The target is a hemolysin from Cystobacter fuscus, or possibly one domain of that protein.

Target sequence: MRTGDHASCPPPKTGEKVGDFLRRLRGEELKSAPTVTSAQLSLADTLNKKGEAAYHAKKLDEAVSLYLEAIANNPEHGQAYSNLGLAYQKLNRNAEALWANRKAIALASGPNTDTVKASSYFNIARVYENDGLWAEALDSYQSALGHKDHPAYRGGIEKMKQKLGQN

The starting binder, a miniprotein of 88 residues: GSRREIERLLAELRGQARTPAQRAAYAKLEAFVSHLLRLASLGVILSPEDKRDFKRTASFLARELREAGVDPRTVDRMEAALKAFISQ

The site on the target is almost entirely helical. It offers aliphatic side chains (L68, I71, A72, A95, L98), aromatic rings (Y81, Y88, W99, Y128) and charged groups (E69, E96, R102, K103), with R93 contributed by a loop. The binder meets it with its second and third helices and the loop between them. All structures here are predictions, and every verdict on binding is calculated from them rather than measured.

The first mutant carries H35F, in the binder's second helix, and ranks better than the start. The histidine lies against target Y88, E96 and W99 and forms a hydrogen bond with Y88. Phenylalanine gives up that bond but keeps all three neighbours. A larger, nonpolar ring between two aromatic side chains probably outweighs the lost polar contact. This mutant becomes the working design.

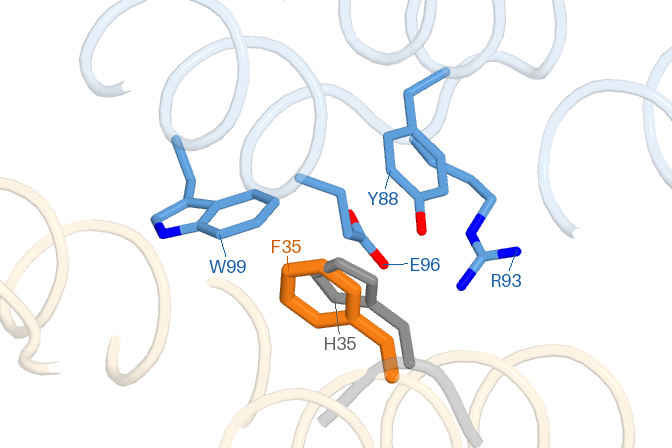
H35F beside target Y88, R93, E96 and W99, with the old side chain gray, the new one orange and target residues blue. Only one of the repeated predictions is pictured each time, with dashes for its possible hydrogen bonds; the discussion ignores those that don't recur across predictions.

One turn along the helix, L39F is predicted to diminish binding sharply. Leucine rests on target W99, whereas the phenylalanine mutant cannot be placed reliably on the target. The rigid ring may be too bulky for this spot, though there is no dependable structure to confirm it. The edit is dropped.

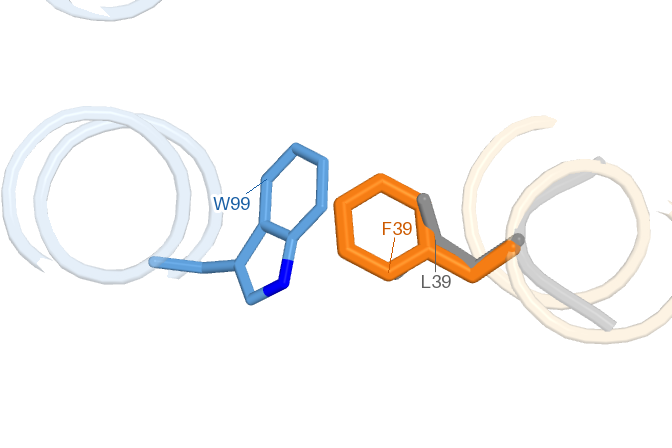
L39F overlaid on the earlier pose, with target W99.

With L39I and the binder loop edit L46V together, the modelled interface improves. Isoleucine meets target W99 as leucine did, and position 46 only grazes that ring before and after. The binder shifts, perhaps into a closer fit, but the contacts neither explain the gain nor assign it to one edit. Both join F35 in the working design.

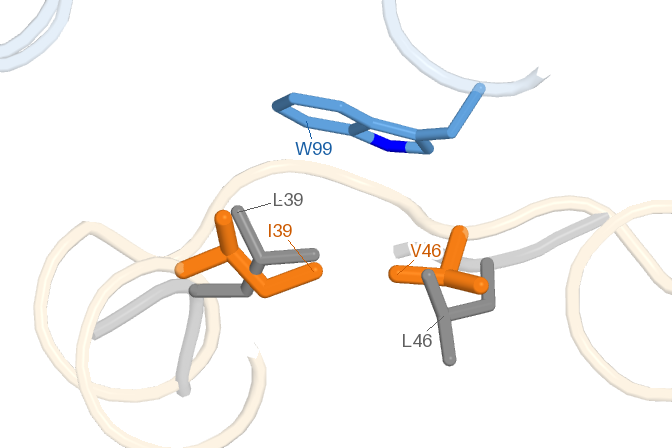
L39I and L46V with target W99.

The mutant combining I39L and L42A ranks far worse. Position 39 stays on target W99, but the alanine at 42 scarcely reaches target A72, which the leucine covered, and the binder moves. Since earlier designs accommodate L39, the lost hydrophobic contact at 42 is the likelier cause, although it is not tested alone. The working design stands.

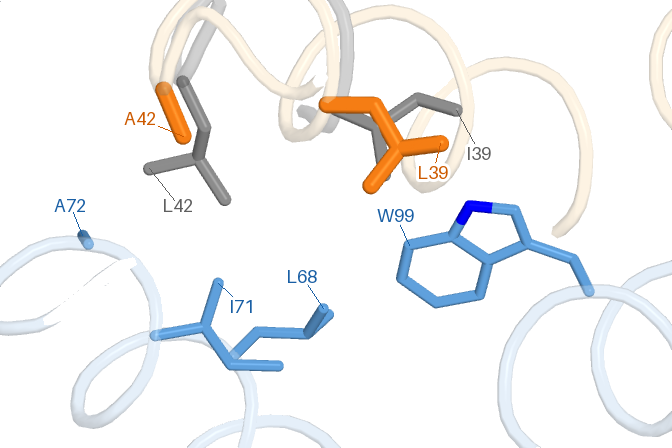
I39L and L42A with target L68, I71, A72 and W99.

R38D, also in the second helix, is predicted to diminish binding. The arginine lies along target L68, a reminder that a long charged side chain also supplies hydrocarbon surface. Aspartate is too short to do more than brush L68, and the pose shifts. Its negative charge may also be unwelcome near target E69. Arginine stays.

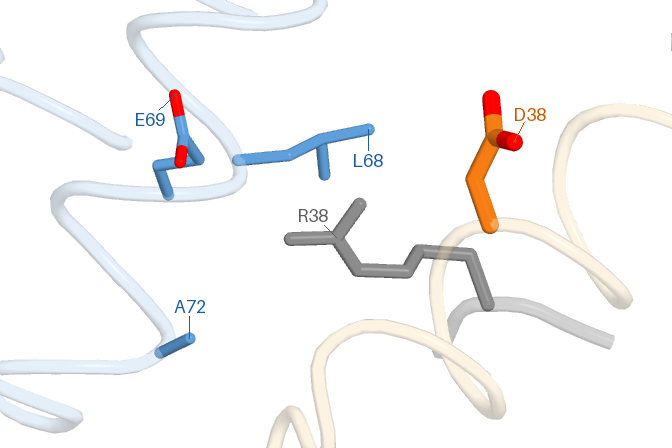
R38D with target L68, E69 and A72.

When V44Y is introduced in the binder's loop, the modelled interface deteriorates severely. Valine sits against target W99 and K103. Tyrosine keeps W99, loses K103, reaches I71 and Y81, and forms a hydrogen bond with Y81. These new contacts come with a shifted pose, suggesting that the large ring fits only at the expense of the arrangement around it. Valine is kept.

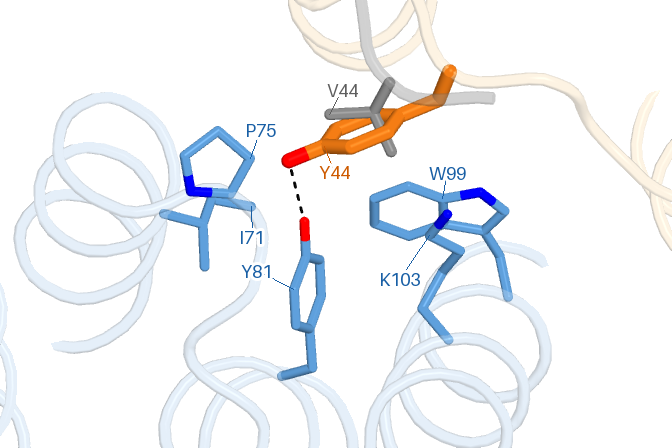
V44Y with target I71, P75, Y81, W99 and K103.

The pair R38M and I39V ranks worse than the working design. Methionine still lies on target L68 and valine on W99, so the contacts give no clear reason, although the binder is repositioned. The missing charge at 38 or the smaller side chain at 39 could be responsible. Neither edit is retained.

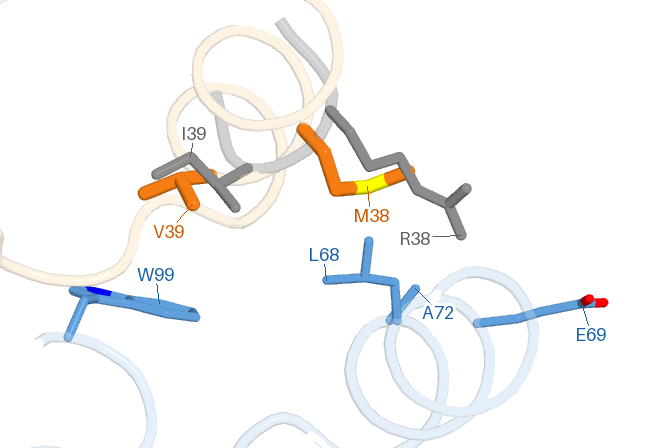
R38M and I39V with target L68, E69, A72 and W99.

A large drop in predicted binding follows F32N in the second helix and F54L in the third. Asparagine replaces the ring's packing against target E96 with a hydrogen bond to it. Leucine keeps target A95 but lets go of W99, and the pose shifts. One polar bond seems a poor exchange for two aromatic surfaces, though each edit's share is unknown. Both phenylalanines stay.

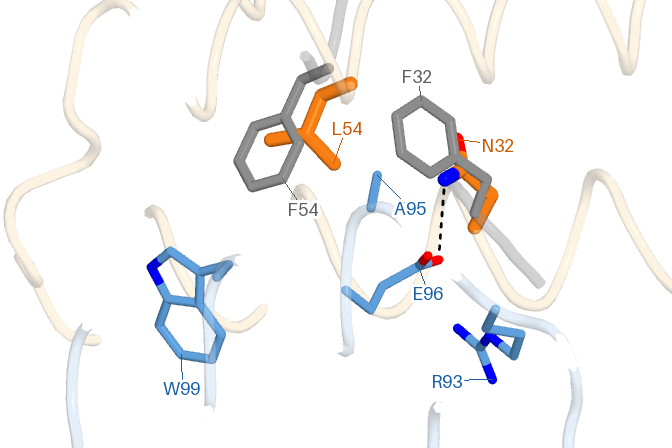
F32N and F54L with target R93, A95, E96 and W99.

E49K with F54I, both in the third helix, ranks much worse. E49 forms a salt bridge with target R102, whereas lysine, which has the same charge as that arginine, finds no lasting partner. Isoleucine leaves target A95 and W99 and only skims L22. As the binder shifts, its F32 also comes away from E96. Charge reversal and lost packing may both contribute, and the pair is discarded.

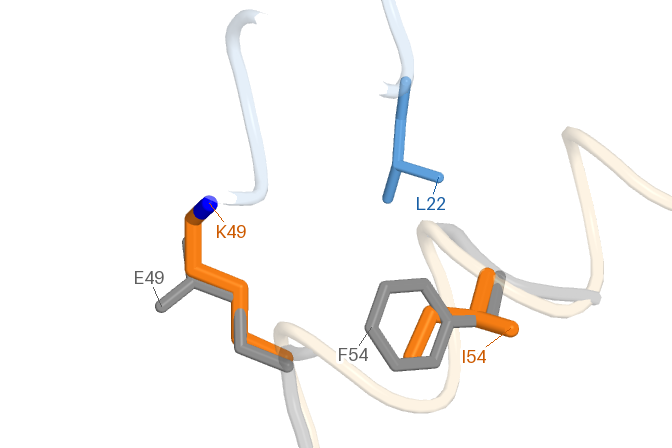
E49K and F54I, with the earlier binder overlaid on the new pose and target L22 drawn.

The modelled interface deteriorates greatly with F35A and D50E. Of the ring's three target partners, alanine keeps only E96. At 50, in the third helix, the longer glutamate still touches W99 and R102, but its salt bridge is to K103 instead of R102. The binder adopts a different pose altogether, plausibly because the ring at 35 helps to orient it, though either edit could matter. The working design is unchanged.

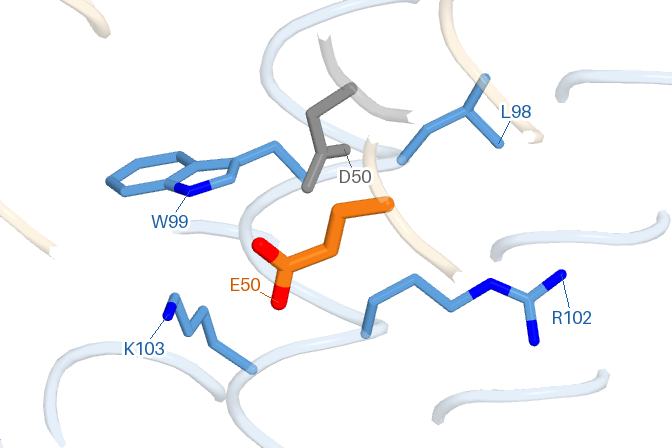
The D50E edit with target L98, W99, R102 and K103.

Together, F35K and R38Y are predicted to diminish binding drastically. The original residues cover target Y88, E96, W99 and L68, but the mutant has no trustworthy placement from which to read new contacts. It puts a flexible cation where a ring sat and a ring where a flexible cation sat, and either may be a poor match. Neither is adopted.

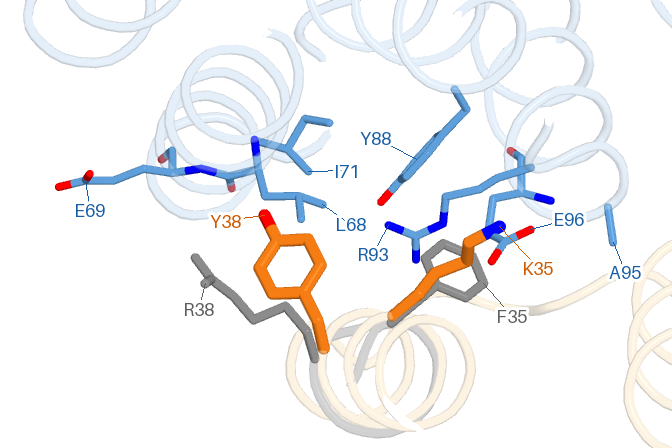
F35K and R38Y overlaid on the earlier pose, with target L68, E69, I71, Y88, R93, A95 and E96.

F35V on its own ranks far worse. Valine remains against target Y88 and E96 but no longer reaches W99, and the binder shifts. Nonpolar character alone is apparently insufficient here: both histidine and phenylalanine span Y88 and W99, and this short, branched side chain does not. F35 remains.

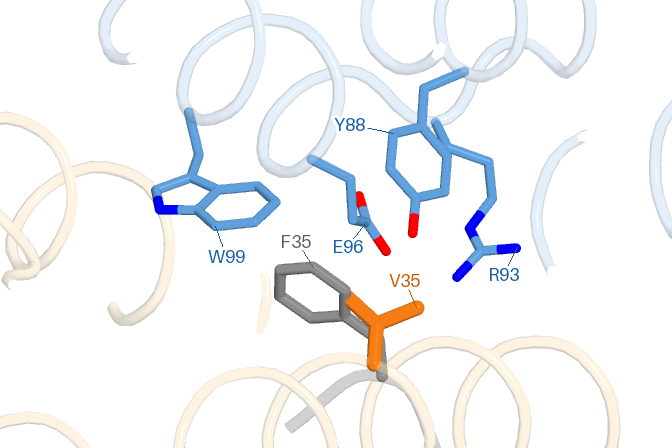
F35V with target Y88, R93, E96 and W99.

For I39P with the loop edit I45T, predicted binding falls steeply. I39 rests on target W99, while I45 makes only glancing contact with W99 and K103. No reliable complex emerges for the mutant. Proline lacks the backbone hydrogen that a helix needs for its regular bonding, which makes it the stronger suspect, but this pair cannot separate the two effects. Both edits are set aside.

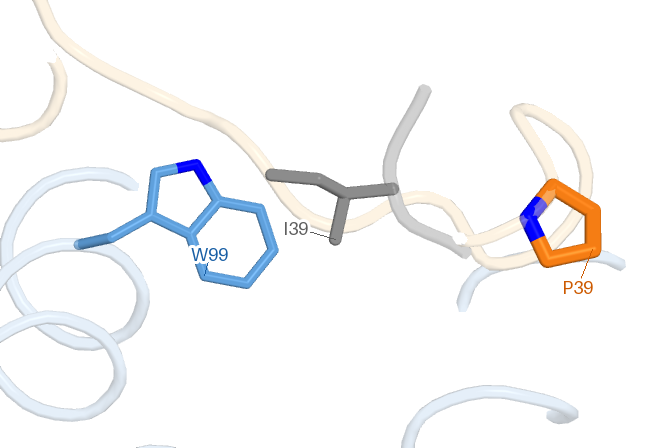
The I39P edit overlaid on the earlier pose, with target W99.

The combination of F35I and V44E also ranks far worse. Both original side chains touch target W99, and without them the binder's position is uncertain. Isoleucine may share valine's shortcomings at 35, while glutamate brings a charge to a nonpolar contact, even though target K103 is close by. The working design keeps F35 and V44.

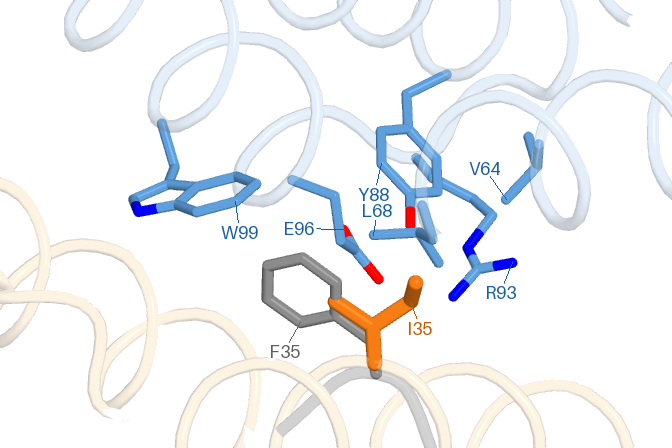
The F35I edit overlaid on the earlier pose, with target V64, L68, Y88, R93, E96 and W99.

With I39P alone, the modelled interface deteriorates badly. Proline makes no steady contact where isoleucine met target W99, the pose shifts, and binder F35 loses Y88. This edit is therefore enough for a large predicted loss without I45T, probably because it distorts the helix that carries both 35 and 39. Isoleucine is retained.

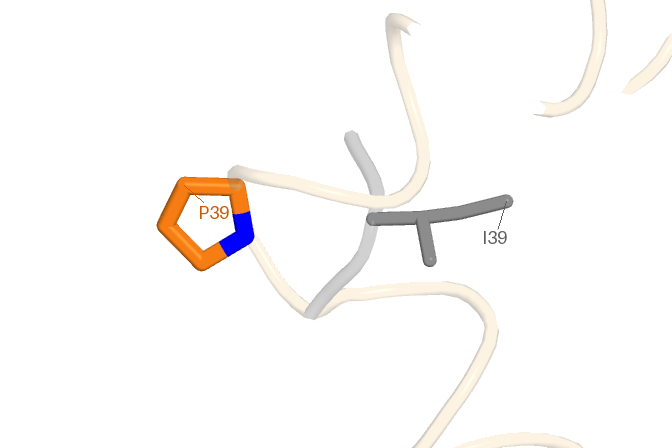
I39P, with the earlier binder overlaid on the new pose.

The best design overall carries H35F, L39I and L46V. It ranks far better than the start, and its interface is predicted with confidence.

Final sequence: GSRREIERLLAELRGQARTPAQRAAYAKLEAFVSFLLRIASLGVIVSPEDKRDFKRTASFLARELREAGVDPRTVDRMEAALKAFISQ

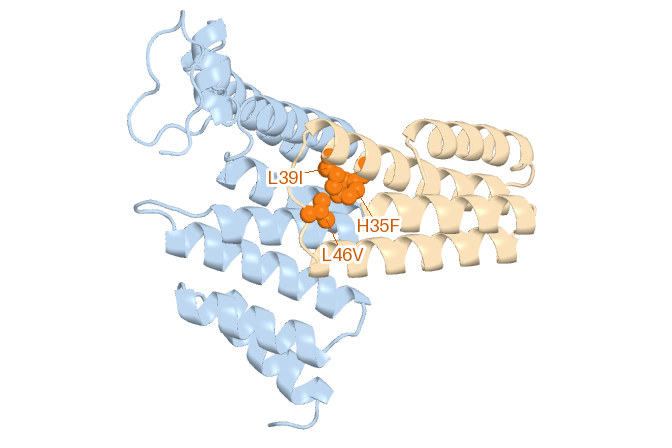
The whole final complex, with the target pale blue, the binder pale orange and side chains that differ from the start as orange spheres.

The predictions favor a binder that surrounds target W99 with well-fitted nonpolar side chains. Position 35 is best served by phenylalanine, bridging Y88, E96 and W99, and position 44 by a compact valine against W99 and K103. Position 39 suits a medium aliphatic residue, with isoleucine preferred when paired with V46. A long side chain at 38, arginine in the best design, covers L68. Judging from paired edits only, it also appears best to keep L42 on A72, F32 on E96, and F54 on A95 and W99. Beside this packing, the acidic binder residues E49, D50 and D53 form salt bridges with target R102, and the backbone of binder A31 forms a hydrogen bond with R93.

The predictions disfavor a small side chain at 35, aspartate at 38, phenylalanine or proline at 39, and tyrosine at 44. They argue more tentatively against a positive charge facing R102. An added hydrogen bond is no assurance of a gain at this site, where the modelled fit around W99 seems to count for more.